# Designing an antibody against a RelE/ParE family toxin

The target is a bacterial RelE/ParE family toxin, part of a type II toxin-antitoxin system.

Target sequence: MSFEVDTIPNFEREAKRLKKKYSSLKNELTLLIEELENNPLQGTPLKNSFYKIRLSIKSKGKGKRGGARVITLVKVVAQKVYLVSIYDKSEQSDIDEAELGRIILELT

Starting antibody Fv: VH: QVQLVQSGAEVKKPGASVKVSCKASGYTFTRYQINWVRQAPGQGLEWMGEILILSGTPYYDEKFQGRVTMTRDTSISTAYMELSRLRSDDTAVYYCARSGRFSFSGMEYWGQGTTVTVSS VL: DIQMTQSPSFLSASVGDRVTITCRASQSIYSFLAWYQQKPEKAPKRLIYKASSLESGVPSRFSGSGSGTEFTLTISSLQPEDFATYYCQQDLGISETFGQGTKLEIK

Modelled complex:
Amino acid sequence: MSFEVDTIPNFEREAKRLKKKYSSLKNELTLLIEELENNPLQGTPLKNSFYKIRLSIKSKGKGKRGGARVITLVKVVAQKVYLVSIYDKSEQSDIDEAELGRIILELT
Amino acid sequence: QVQLVQSGAEVKKPGASVKVSCKASGYTFTRYQINWVRQAPGQGLEWMGEILILSGTPYYDEKFQGRVTMTRDTSISTAYMELSRLRSDDTAVYYCARSGRFSFSGMEYWGQGTTVTVSS
Amino acid sequence: DIQMTQSPSFLSASVGDRVTITCRASQSIYSFLAWYQQKPEKAPKRLIYKASSLESGVPSRFSGSGSGTEFTLTISSLQPEDFATYYCQQDLGISETFGQGTKLEIK
């Protein structure tokens, strides 16, 4: 049974910025979204049904490690996965609870 | 049934502005994006920009940056494109077109087009 | 910006012919390419998405192929209703650019 993948305004803004920086990113995100429909619980679990997923960025080059991180919120009963944040590991090392709290206020 | 219905034809003088509307029906408006594409007489298709309906965030092609404004009103499922400081070479048919939030290759549904004529 | 170059710009063919239209991208766009058909005074109609996926309701004589930088639209046996202008379009980049178009006319 597949999950519906959805997003919030914060993710849309962050993804658009990174797509401008990394030409391959749309391809990597498209593949991740397809995988999440069938495997919604992937990545490192965080508190409150959030997950952190490592996403490689082919156009980022070999000398720039870490790729990106995608934060999801999984609603198992509703069969929905929300893409809530994406960040470039070389610009930001992690995401904290306060930042996640602000971000998910966009969820309606 | 998905429909995009645009406002009627406009005749403008150089220097004026035009605002074209695109009313969506038959789908959840906030789950998609609206693109604006124009076509001058006898010419090809020219992408002007898009607006992400959920956030209201627009992205413009470089050649229109500073002259175009794309907005939406989710309460009436309507997108808008305003082009300012019109020139005669802005004479074209202007289309709105729906694409998916994750944008998997193009625009499935198109409005009927709005002819804008810029002449003195 | 990603530039899209179509060839030929103009094509004359007969009913029943097989025709091929090509589109080249200035950099890899993976499979983020769509093909459109446009008849005079009508909005474009999407035929193909993701380079090779046929839109629902489009006749099977239309097919798309390619990935990376080179893409092809093929019409296996032209019908009278297929005489139109055809456009490719990339949507990998922030600016979603079209090829200049290929006008397909009856010989």

The site is mostly helical. It offers basic residues (R13, K16, K19, K20, K26), nonpolar ones (P9, F11, I33) and acidic E12, while a strand contributes D6 and T7.

Antibody residues carry H: for the heavy chain or L: for the light chain, and unprefixed residues belong to the target. Numbering is sequential along each chain. Nothing here is measured: every structure and every effect is a prediction. Each step tests replacements on the running best, initially the starting antibody.

## Step 1: H:L52→H + L:Y30→N

H:L52 in CDR-H2 rests against E12, and L:Y30 in CDR-L1 covers S24 and N27. With these replacements, the predicted association seems to deteriorate.

The variant cannot be placed reliably on the target. Losing nonpolar surface may be the cause, but neither replacement can be singled out.

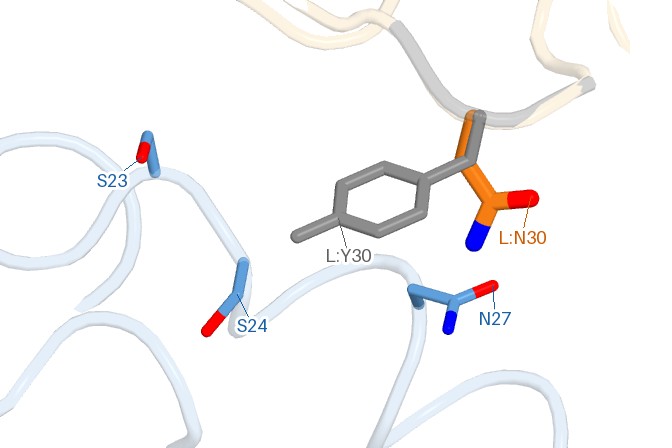
L:Y30→N overlaid on the earlier pose near S23, S24 and N27, with the old side chain gray, the new one orange and target residues blue. These views use one predicted model apiece and draw its polar contacts as dashes; only those that persist from model to model count as bonds in the text.

## Step 2: L:D91→Y

L:D91 in CDR-L3 holds K26 through a salt bridge and a backbone hydrogen bond. What happens to predicted binding is that it goes up sharply, and this becomes the running best.

Tyrosine keeps only the backbone bond, while H:R101 loses E12 and L:I94 loses K16. These contacts do not explain the gain. Possibly, stripping water from the aspartate costs more than its salt bridge repays.

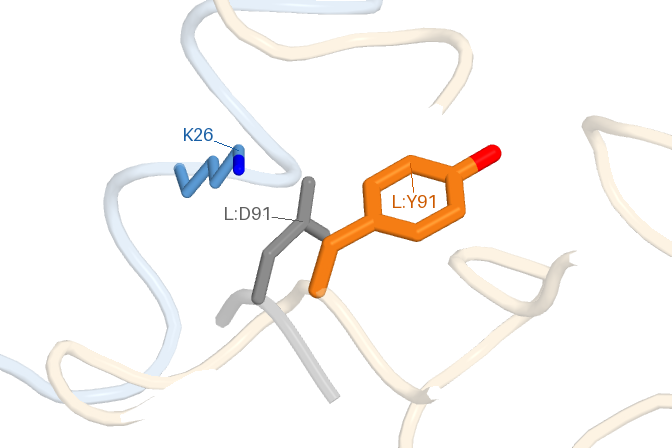
L:D91→Y beside K26.

## Step 3: L:F32→L

The ring of L:F32 in CDR-L1 lies across K26, N27 and T30. Bottom line: predicted binding is essentially unaffected, and phenylalanine stays.

Leucine reaches only N27, so the wider coverage appears dispensable in this design.

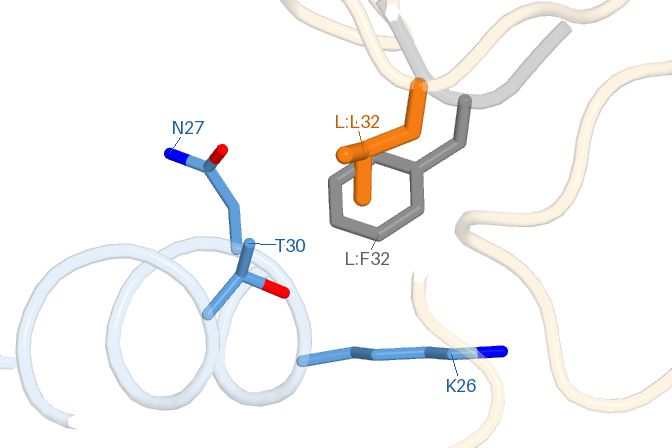
L:F32→L with K26, N27 and T30.

## Step 4: H:F104→L + L:Y91→D

H:F104 in CDR-H3 touches T30, and L:Y91 has its backbone bond to K26. With this pair, the modelled association deteriorates greatly.

Leucine still meets T30, and aspartate restores the K26 salt bridge. Undoing step 2 is the likeliest cause, although the two effects are not separated.

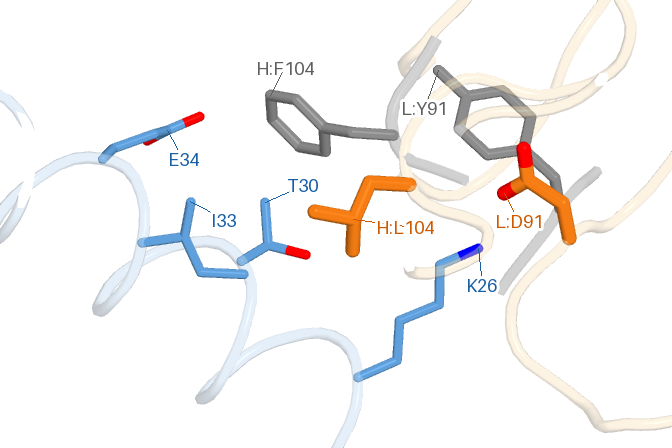
H:F104→L + L:Y91→D with K26, T30, I33 and E34.

## Step 5: L:E55→Q

L:E55 in CDR-L2 has no lasting contact with the target. Computed binding stays put, as does the running best.

Glutamine makes no stable contact either, which probably explains why removing the charge matters little.

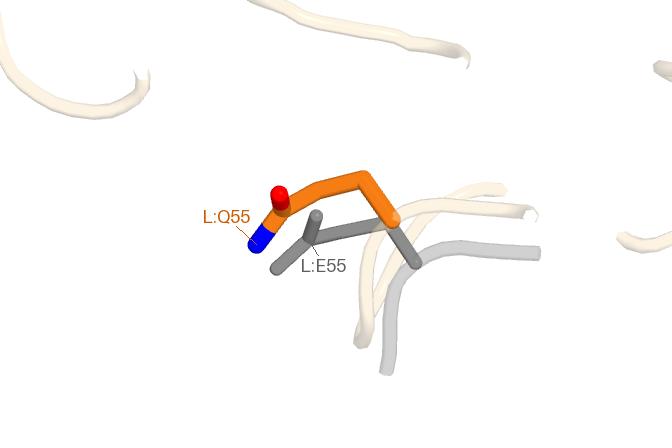
L:E55→Q, with no target residue near enough to draw.

## Step 6: H:R101→Y + H:S103→I + L:F32→V

In CDR-H3, H:R101 forms a salt bridge with D6, touches T7 and bonds to the V5 backbone, while H:S103 makes a backbone hydrogen bond to K26. L:F32 covers K26, N27 and T30. Bottom line on the three: much poorer predicted binding.

No dependable bound arrangement emerges. Losing the charge facing D6 is plausibly involved, but any of the replacements could contribute.

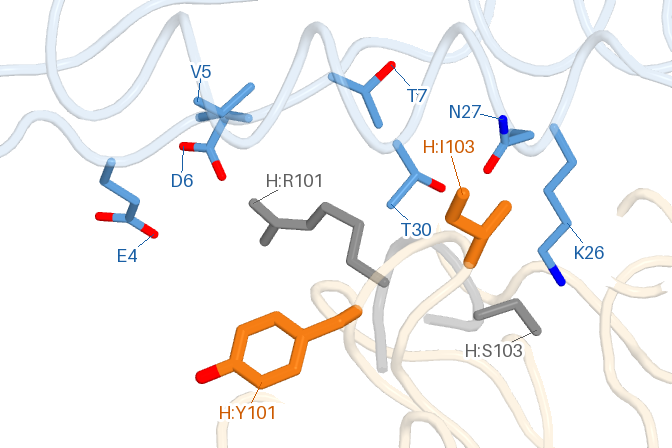
H:R101→Y + H:S103→I overlaid on the earlier pose near V5, D6, T7 and K26.

## Step 7: H:T57→D + H:S105→N + L:L92→N

H:T57 in CDR-H2 leans on K16, H:S105 in CDR-H3 has no regular partner, and L:L92 in CDR-L3 grazes S23, K26 and N27. With these replacements, the predicted association seems to improve, and all three enter the running best.

H:D57 forms a salt bridge with R13, L:N92 bonds to the S23 backbone, and H:N105 remains unengaged. Nearby, H:S55 loses its hydrogen bonds to E12. The new polar pairings probably suit this charged surface, though the credit cannot be divided.

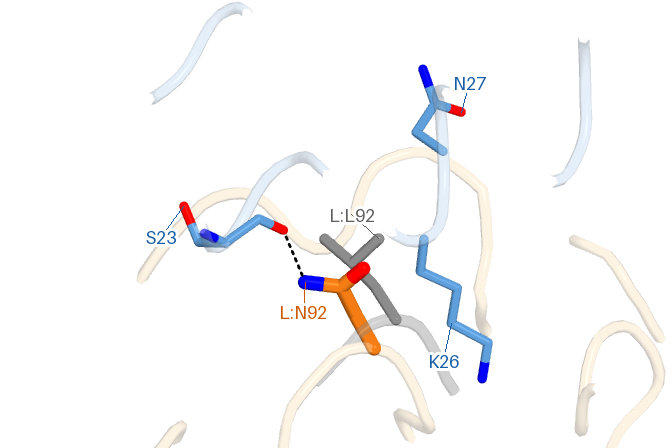
L:L92→N with S23, K26 and N27.

## Step 8: H:R101→K + H:F104→L + L:I94→V

H:R101 engages D6 and T7, H:F104 spans K26, L29, T30 and I33, and L:I94 in CDR-L3 lies against K19 and K20. What happens to predicted binding is that it stays put, so nothing is adopted.

Lysine pairs with both D6 and E12, leucine only brushes the helix, and valine keeps just K20. Better charge pairing may offset the thinner packing.

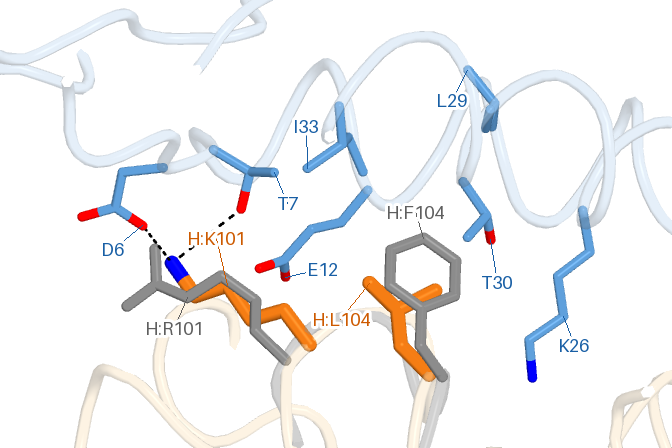
H:R101→K + H:F104→L with D6, E12, K26, T30 and I33.

## Step 9: H:R101→K + H:F102→L

H:R101 holds D6 and the T7 backbone, and its neighbor H:F102 nestles among T7, F11, I33 and L83. Bottom line: expected binding is about the same, and the running best stands.

Lysine preserves both polar links. Leucine meets F11 and E12 and makes a backbone bond to K26, perhaps compensating for the lost ring.

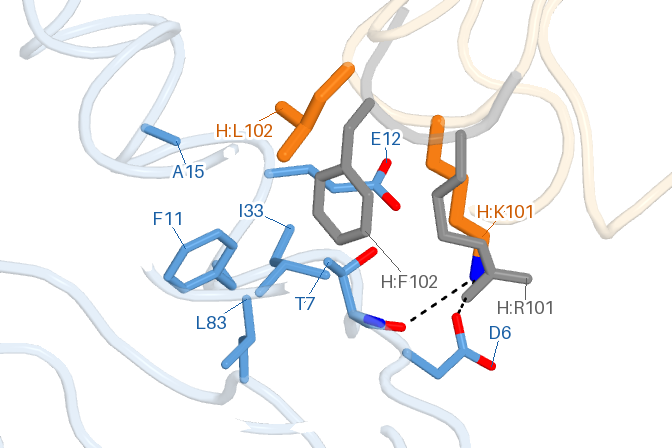
H:R101→K + H:F102→L with D6, T7, F11, E12, I33 and L83.

## Step 10: H:R101→Y

Here the arginine that links to D6 and T7 changes alone. With tyrosine, the computed association deteriorates severely.

The ring touches T7 and the residue bonds to the V5 backbone, but the D6 salt bridge disappears and H:F102 loses L83. Since lysine is tolerated in steps 8 and 9, positive charge seems to be what matters.

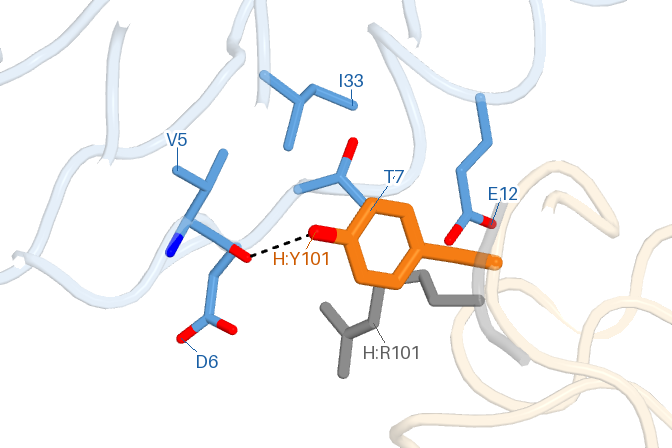
H:R101→Y with V5, D6, T7 and E12.

## Step 11: H:F102→L + H:F104→L

H:F102 contacts T7, F11, I33 and L83, while H:F104 contacts K26, L29, T30 and I33. Predicted binding goes up, and both leucines join the running best.

H:L102 retains T7 and F11, H:L104 retains K26, and L:N92 gains a hydrogen bond to K19. Smaller side chains may let the antibody settle differently. Neither leucine brings a gain in its earlier combinations, so the benefit may require both.

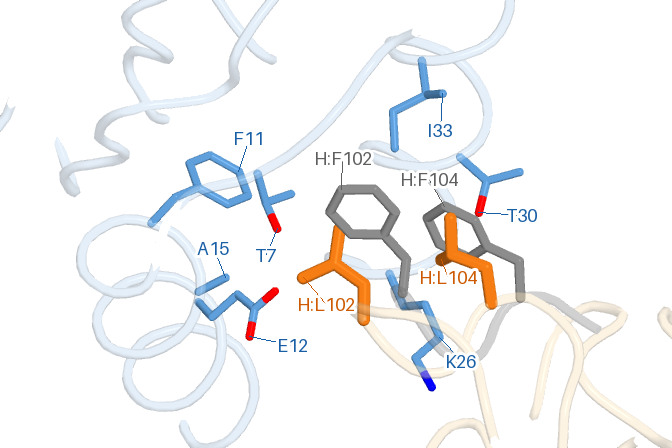
H:F102→L + H:F104→L with T7, F11, K26, T30 and I33.

## Step 12: H:R101→K

H:R101 now forms salt bridges with D6 and E12 and bonds to the T7 backbone. Bottom line on lysine: modelled binding is unaffected, and arginine stays.

Lysine gives up the E12 salt bridge but keeps D6 and T7, suggesting that D6 is the more important charge partner.

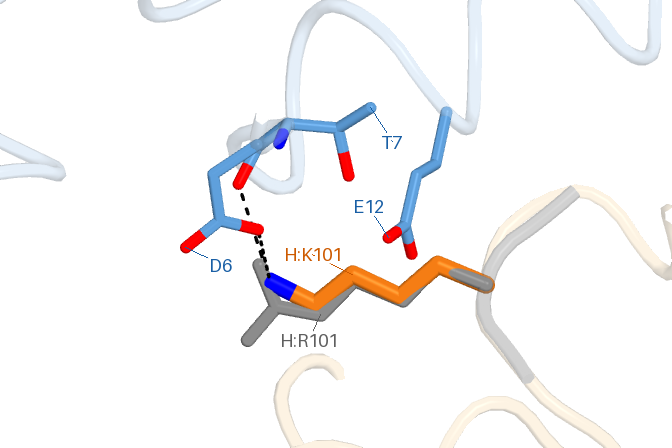
H:R101→K with D6, T7 and E12.

## Step 13: L:S53→T

L:S53 in CDR-L2 has no persistent target partner. With threonine, the predicted association seems to hold, and the running best is unchanged.

Threonine is equally unengaged. H:R101 loses E12 at no evident cost, again suggesting that this contact is secondary.

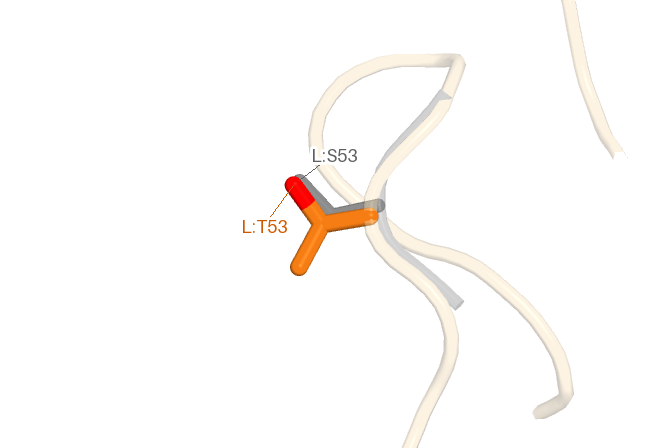
L:S53→T, with no target residue within drawing range.

## Step 14: H:P58→A + L:F32→L

H:P58 in CDR-H2 makes no sustained contact, while L:F32 rests on K26 and N27. What happens to computed binding is that it goes down.

Alanine stays unengaged, leucine keeps only K26, and H:S103 loses its backbone bond to K26, although L:K50 gains a salt bridge with E34. Either reduced packing or a loop loosened by losing proline could be responsible.

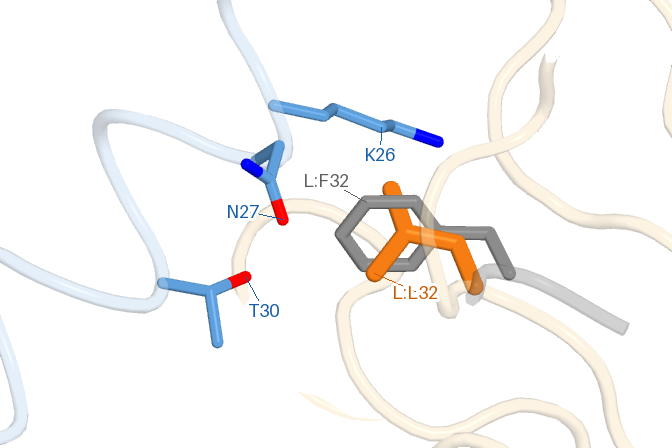
L:F32→L near K26, N27 and T30.

## Step 15: H:R101→K + L:F32→L + L:I94→V

H:R101 engages D6, T7 and E12, L:F32 covers K26 and N27, and L:I94 lies along K16, K19 and K20. Bottom line on this set: far poorer predicted binding.

Lysine touches D6 without a salt bridge, leucine keeps both partners, and valine reaches only K20. L:N92 loses its bonds to K19, and new salt bridges from L:K50 to E34 and L:E96 to K26 do not compensate. Each replacement is tolerated in some earlier setting, so small losses may compound here.

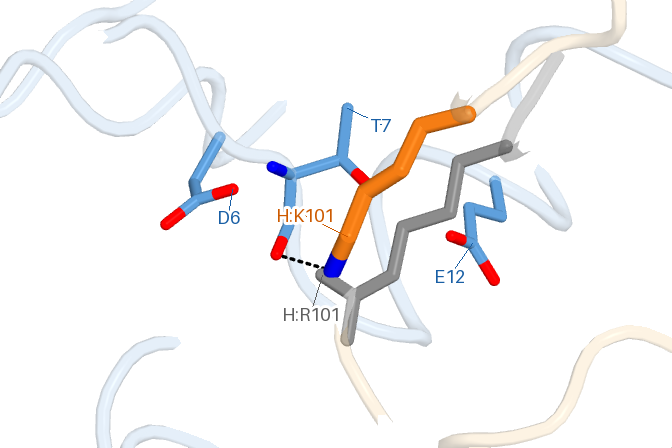
H:R101→K near D6, T7 and E12.

## Step 16: L:F32→L + L:S53→T

L:F32 sits against K26 and N27, and L:S53 has no stable partner. With this pair, the modelled association seems to deteriorate.

Leucine retains both contacts and L:K50 again pairs with E34, but L:N92 loses a hydrogen bond to K19. Because L:S53→T alone is neutral, suspicion falls on losing the ring, which may matter more now than in step 3.

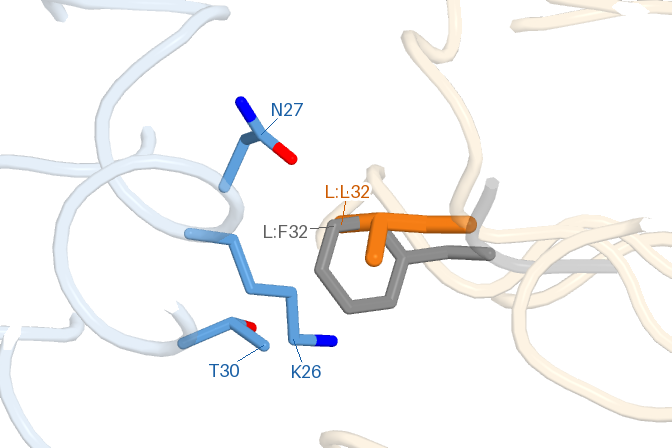
L:F32→L beside K26, N27 and T30.

## What this target wants

The overall best is the design from step 11, carrying H:T57→D + H:F102→L + H:F104→L + H:S105→N + L:D91→Y + L:L92→N. It is predicted to bind far better than the start, and its interface is modelled with confidence.

Final sequence: VH: QVQLVQSGAEVKKPGASVKVSCKASGYTFTRYQINWVRQAPGQGLEWMGEILILSGDPYYDEKFQGRVTMTRDTSISTAYMELSRLRSDDTAVYYCARSGRLSLNGMEYWGQGTTVTVSS VL: DIQMTQSPSFLSASVGDRVTITCRASQSIYSFLAWYQQKPEKAPKRLIYKASSLESGVPSRFSGSGSGTEFTLTISSLQPEDFATYYCQQYNGISETFGQGTKLEIK

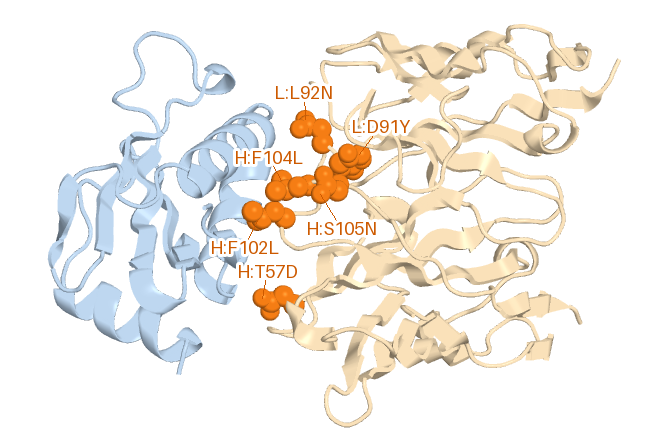
The final complex, with the target pale blue, the antibody pale orange and the changed side chains as orange spheres.

The predictions most clearly favor a positive side chain at H:101, facing D6, and tyrosine over aspartate at L:91, beside K26. They also favor leucines together at H:102 and H:104, against F11 and K26 respectively.

Along the basic surface, the favored design mixes chemistries. Acidic H:E50 and H:D57 meet K16 and R13, polar L:N92 bonds to K19 and S23, and L:F32 and L:I94 lay nonpolar bulk against lysines. Support for these choices comes from contacts and grouped replacements, so it is less direct.

The predictions argue against removing the charge at H:101, restoring aspartate at L:91, or trimming L:F32 alongside other replacements. They also caution that an added salt bridge need not help, and that a replacement tolerated in one design may be costly in the next.